# Mutating a minibinder against FliW

The target is the flagellar assembly factor FliW from Actinomycetes.

Target sequence: MSHEVSHGDPADFTGSASALTLVEFAEPIAGFPNEQIYTLSTIDDAGAFFSLRAAASPELRFILTPPALFFPQYAPKLDETLLSTIGAPDESDVLLFAILTVQKSISDATANLRAPIALCRSTGRAVQVVLDDESLSFREAIDR

Starting binder sequence: GAPIVLRVRVVLPSGSTFEVYADEDGRLSVSEFYSDDEEERRDFLEALRATVRAIRENWLARR

All structures and outcomes here are computed, so each verdict reflects a predicted interface rather than a measured affinity.

## Step 1: Arg56Glu

Arg56Glu is predicted to be damaging relative to the starting design, our first baseline. Arg56, on the binder's helix, forms a salt bridge with target Glu24 and a hydrogen bond to the backbone of target Thr123. With glutamate, the model cannot place the binder reliably, probably because a hydrogen-bond donor is gone and two negative charges would face each other.

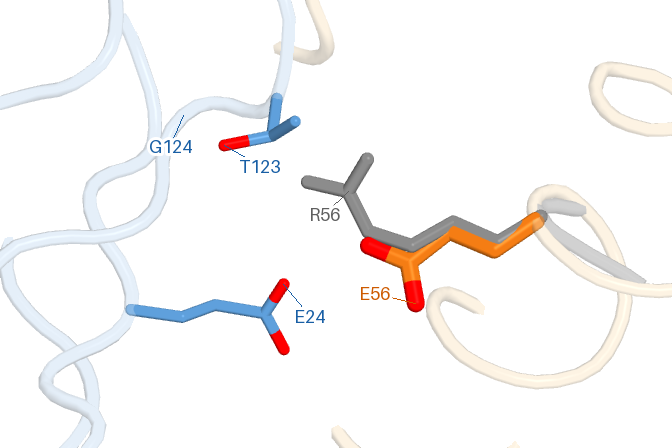
Arg56Glu laid onto the baseline pose, with the old side chain gray, the new one orange, and target Glu24, Thr123 and Gly124 blue. Only one of the repeated predictions is pictured each time, with dashes for its possible hydrogen bonds; a bond that most other predictions lack is treated as absent in the text.

## Step 2: Leu45Asn

Leu45Asn is predicted to be tolerated, but without a gain it is not kept. The helix leucine rests against target Ile37, whereas asparagine leans on target Ala56. A similarly sized polar residue serves about as well, suggesting that hydrophobicity is not essential here.

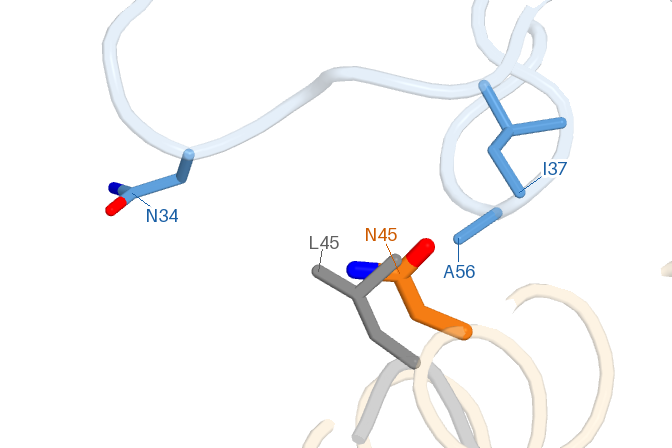
Leu45Asn with target Asn34, Ile37 and Ala56.

## Step 3: Leu45Phe

Leu45Phe makes the design less likely to bind, by the model. Leucine's contact with target Ile37 gives way to an uncertain binding mode. Since both leucine and asparagine fit, the trouble may be the bulk and rigidity of the ring.

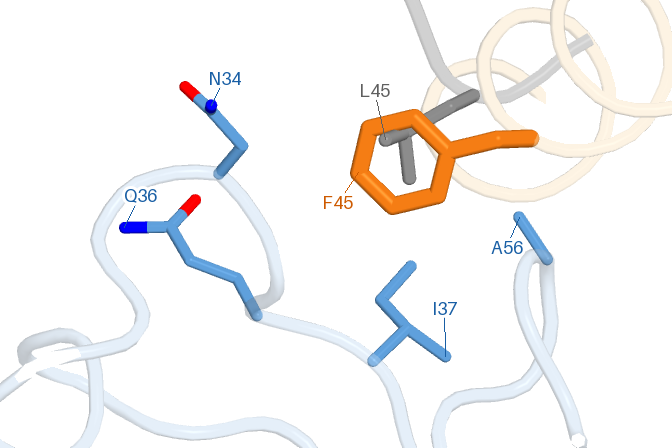
Leu45Phe with target Asn34, Gln36, Ile37 and Ala56.

## Step 4: Arg41His

With Arg41His, the predicted effect is damaging. This helix arginine only grazes target Ala56, yet the histidine variant has no dependable placement. Histidine is shorter and mostly uncharged, but so faint a contact does not explain the loss.

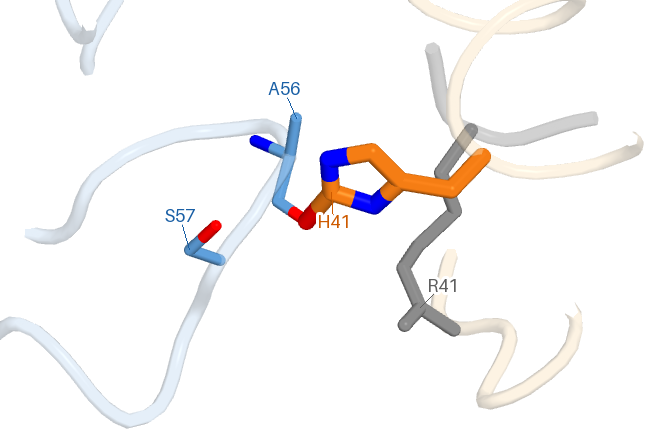
Arg41His beside target Ala56 and Ser57.

## Step 5: Arg27Asn

Arg27Asn lowers the modelled likelihood of binding. Arg27, on the binder's third strand, just brushes target Thr21 and Arg121, and with asparagine the docking becomes uncertain. These marginal contacts offer no clear reason, and the starting design remains the baseline.

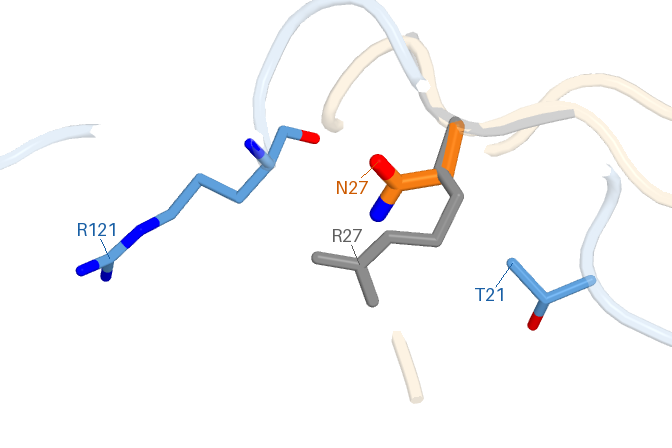
Arg27Asn laid onto the baseline pose, with target Thr21 and Arg121.

## Step 6: Val30Met

Val30Met is predicted to be advantageous and becomes the baseline. Valine, on the third strand, makes a backbone hydrogen bond with target Leu20 and packs against target Leu22. Methionine keeps both and also reaches target Thr39, so its longer, flexible side chain plausibly fills space that valine leaves empty.

The binder also shifts: its Arg27 gains contact with target Phe13, while its Leu45 leaves target Ile37. The benefit may therefore not be wholly local.

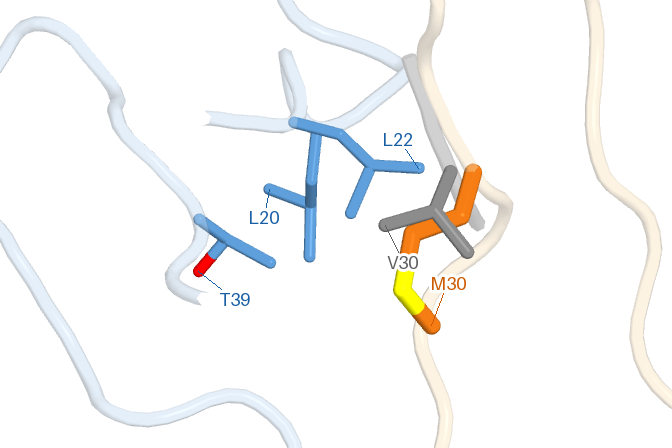
Val30Met with target Leu20, Leu22 and Thr39.

## Step 7: Arg49Glu

Arg49Glu leaves the prediction essentially unchanged and is not carried forward. Both side chains lie against target Ile37 from the binder's helix. That contact presumably uses their aliphatic stems, which would explain why reversing the charge matters so little.

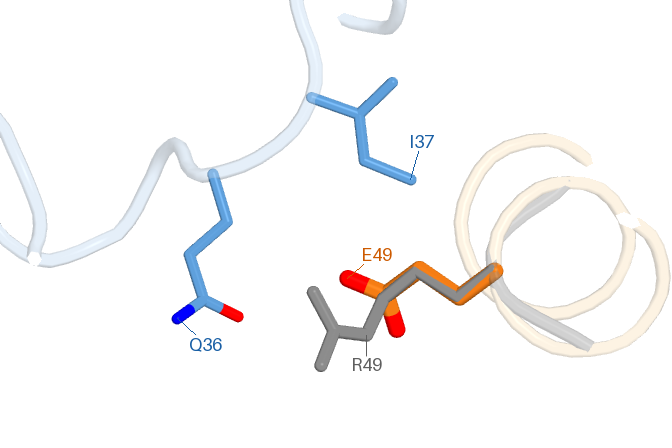
Arg49Glu with target Gln36 and Ile37, the old binder laid onto the new pose.

## Step 8: Val52Ile

Val52Ile makes the design far more likely to bind, by the model, and joins Met30 in the baseline. From the helix, valine scarcely reaches target Leu22 and Glu24, while isoleucine packs against both and against target Ile37. The extra methylene probably closes a gap over this largely hydrophobic patch. Binder Arg27 loses its contact with target Phe13, which thus appears dispensable.

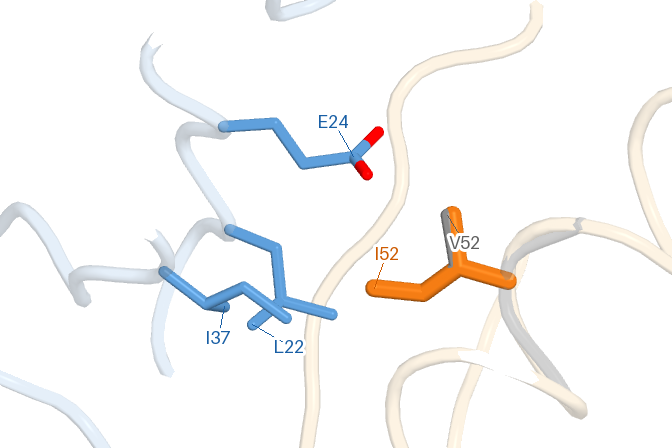
Val52Ile with target Leu22, Glu24 and Ile37, the old binder laid onto the new pose.

## Step 9: Arg56Trp

For Arg56Trp, the model predicts a damaging effect. Tryptophan lies against target Thr123, but gives up arginine's hydrogen bond to that backbone and its salt bridge with target Glu24. The binder moves, and its Ile52 also loses touch with Glu24. Taken with the glutamate result, this suggests that the site wants a positively charged donor, for which aromatic packing is a poor substitute.

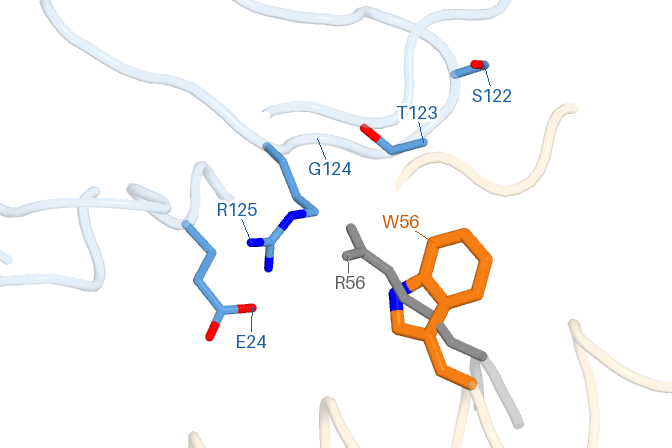
Arg56Trp with target Glu24 and Ser122 through Arg125.

## Step 10: Met30Gly

Met30Gly is predicted to be severely damaging. The backbone hydrogen bond with target Leu20 survives, but the packing against target Leu22 and Thr39 disappears. As the pose shifts, binder Leu48 comes off target Leu22, and binder Arg41 loses the salt bridge it makes with target Glu59 in the baseline.

The order of methionine, then valine, then glycine suggests that side-chain packing matters beyond the backbone pairing. Glycine's flexibility may also loosen the strand.

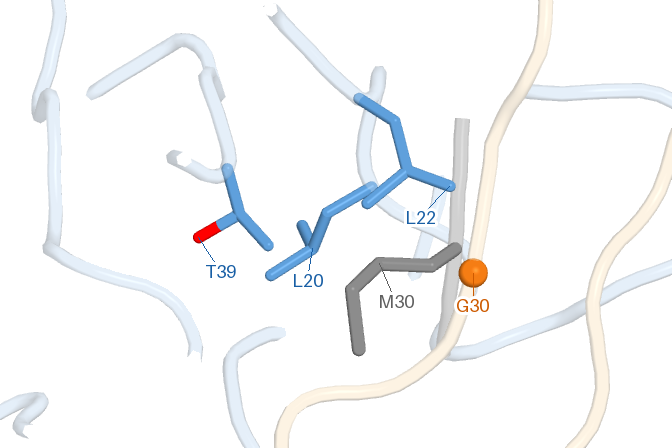
Met30Gly with target Leu20, Leu22 and Thr39.

## Step 11: Phe33Tyr

Phe33Tyr is neutral in the prediction, so the baseline stands. Neither ring makes lasting contact with the target from this binder loop, and the added hydroxyl apparently finds no partner there.

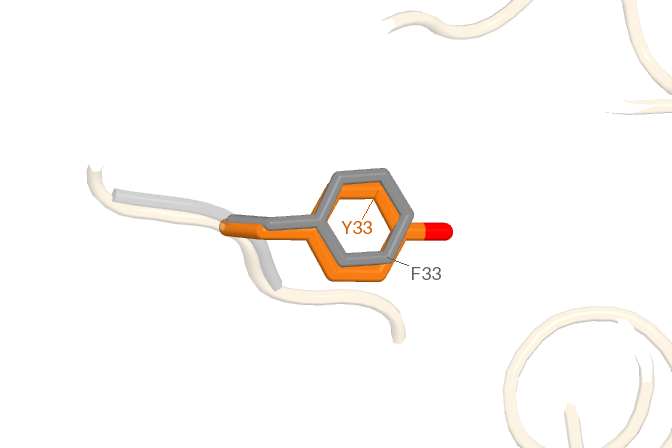
Phe33Tyr, with no target residue near enough to draw.

## Step 12: Tyr21Phe

Tyr21Phe is tolerated by the model, though not adopted. Tyrosine, on the binder's second strand, touches target Phe13 and Ala19, while phenylalanine retains only Ala19. Neither the hydroxyl nor the Phe13 contact seems to contribute much.

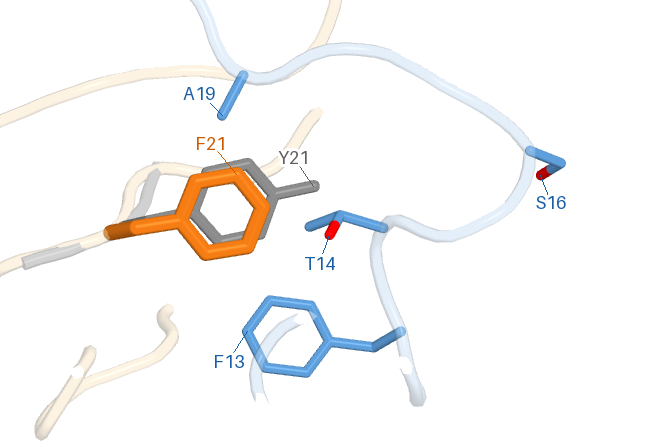
Tyr21Phe with target Phe13, Thr14, Ser16 and Ala19.

## Step 13: Pro3Leu

With Pro3Leu, the design is about as likely to bind as the baseline, by the model, and proline stays. Neither residue holds on to the target from the binder's N-terminal loop.

Elsewhere, binder Arg7 and Arg9 gain backbone hydrogen bonds with target Ser6 and Glu4, respectively, and binder Val8 meets target His3, while binder Ile52 loses target Glu24. The changes may offset each other, or contacts with the target's N-terminal stretch may simply be worth little.

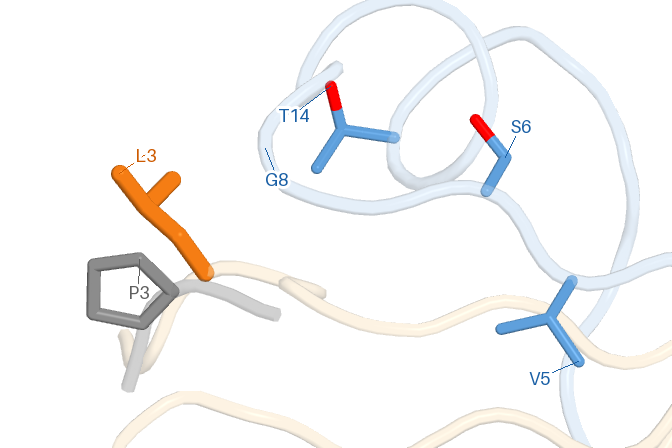
Pro3Leu with target Val5, Ser6, Gly8 and Thr14.

## Step 14: Ile4Leu

Ile4Leu makes no appreciable difference to predicted binding and is set aside. Neither isomer engages the target steadily from this loop. Binder Arg27 ends up near the like-charged target Arg121, without an evident net penalty.

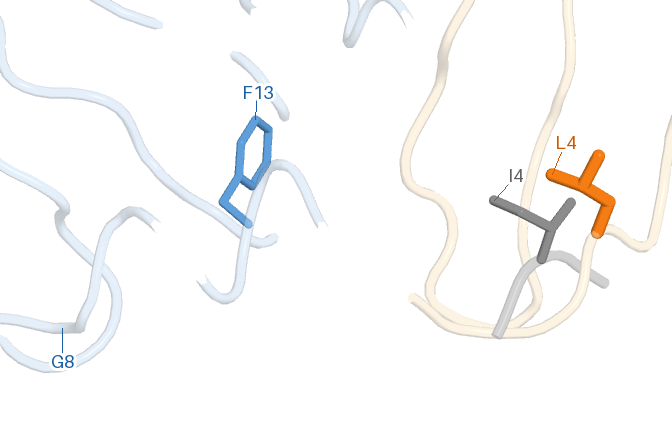
Ile4Leu with target Gly8 and Phe13.

## Step 15: Pro3Ser

Pro3Ser is predicted to be tolerated, leaving the baseline as it is. Unlike proline, serine settles against target Pro10, and the pose shifts. With proline, leucine and serine all faring alike, this position seems to have little side-chain preference.

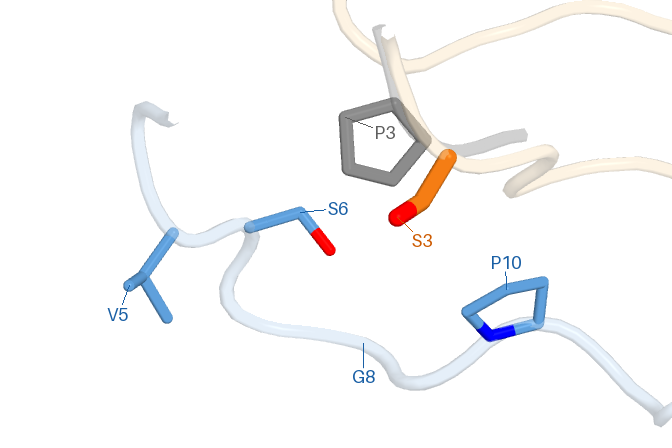
Pro3Ser with target Val5, Ser6, Gly8 and Pro10.

## Step 16: Leu48Gln

Leu48Gln leaves the design far less likely to bind, by the model. The helix leucine covers target Leu22 and Ile37, and with glutamine no convincing complex emerges. The likely cost is burying a polar amide against side chains that cannot satisfy its hydrogen bonds.

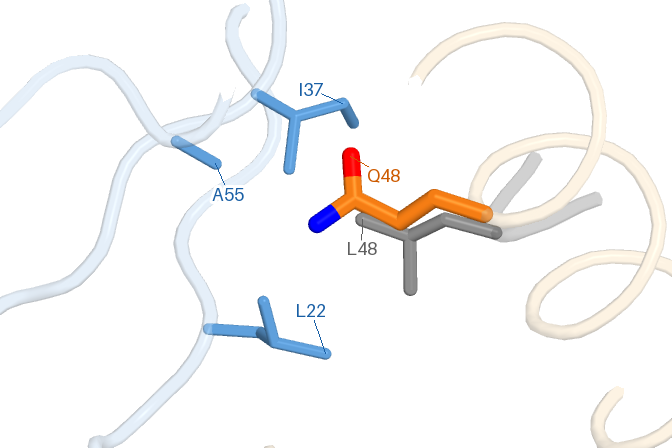
Leu48Gln with target Leu22, Ile37 and Ala55.

## Step 17: Gly1Val

Gly1Val comes out neutral in the model and is not retained. The binder's terminal glycine has no stable target contact, and valine only skims target Thr14, probably burying too little surface to matter.

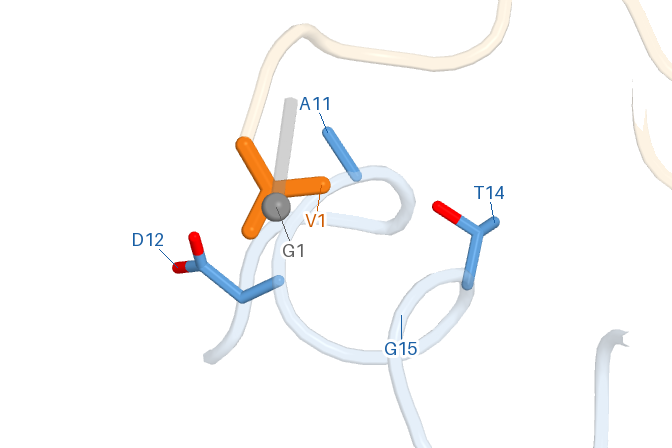
Gly1Val with target Ala11, Asp12, Thr14 and Gly15.

## Val30Met + Val52Ile and what FliW wants

The best design carries Val30Met + Val52Ile. By the model, it is far more likely to bind than the start, and its interface is confidently predicted.

Final binder sequence: GAPIVLRVRVVLPSGSTFEVYADEDGRLSMSEFYSDDEEERRDFLEALRATIRAIRENWLARR

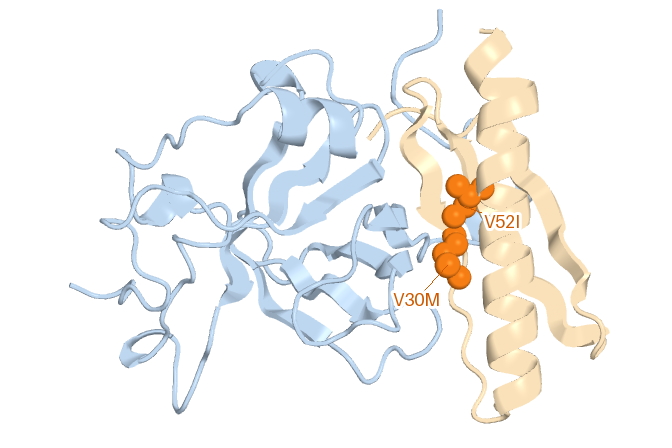
The final complex, with the target pale blue, the binder pale orange, and the binder's Met30 and Ile52 side chains as orange spheres.

The predictions favor a binder that pairs a strand with FliW and covers the neighboring hydrophobic patch with a helix. The backbones of binder Leu28 and Met30 bond to target Leu22 and Leu20, respectively. Among the residues tried, binder position 30 does best with a long nonpolar side chain that reaches target Thr39, and positions 48 and 52 with leucine and isoleucine over target Leu22 and Ile37.

Around that core, the predictions favor arginine at binder position 56, facing target Glu24 and the Thr123 backbone. They also favor keeping binder Arg41, which pairs with target Glu59 in the final complex, and binder Arg27, though the reasons are less clear.

The changes to avoid, by the model, are glycine at binder position 30, a polar amide at 48, an acidic or bulky aromatic residue at 56, and phenylalanine at 45. Asparagine at 45, glutamate at 49, conservative ring swaps at 21 and 33, and the mutations tried near the binder's N-terminus are predicted to be tolerated without bringing a gain.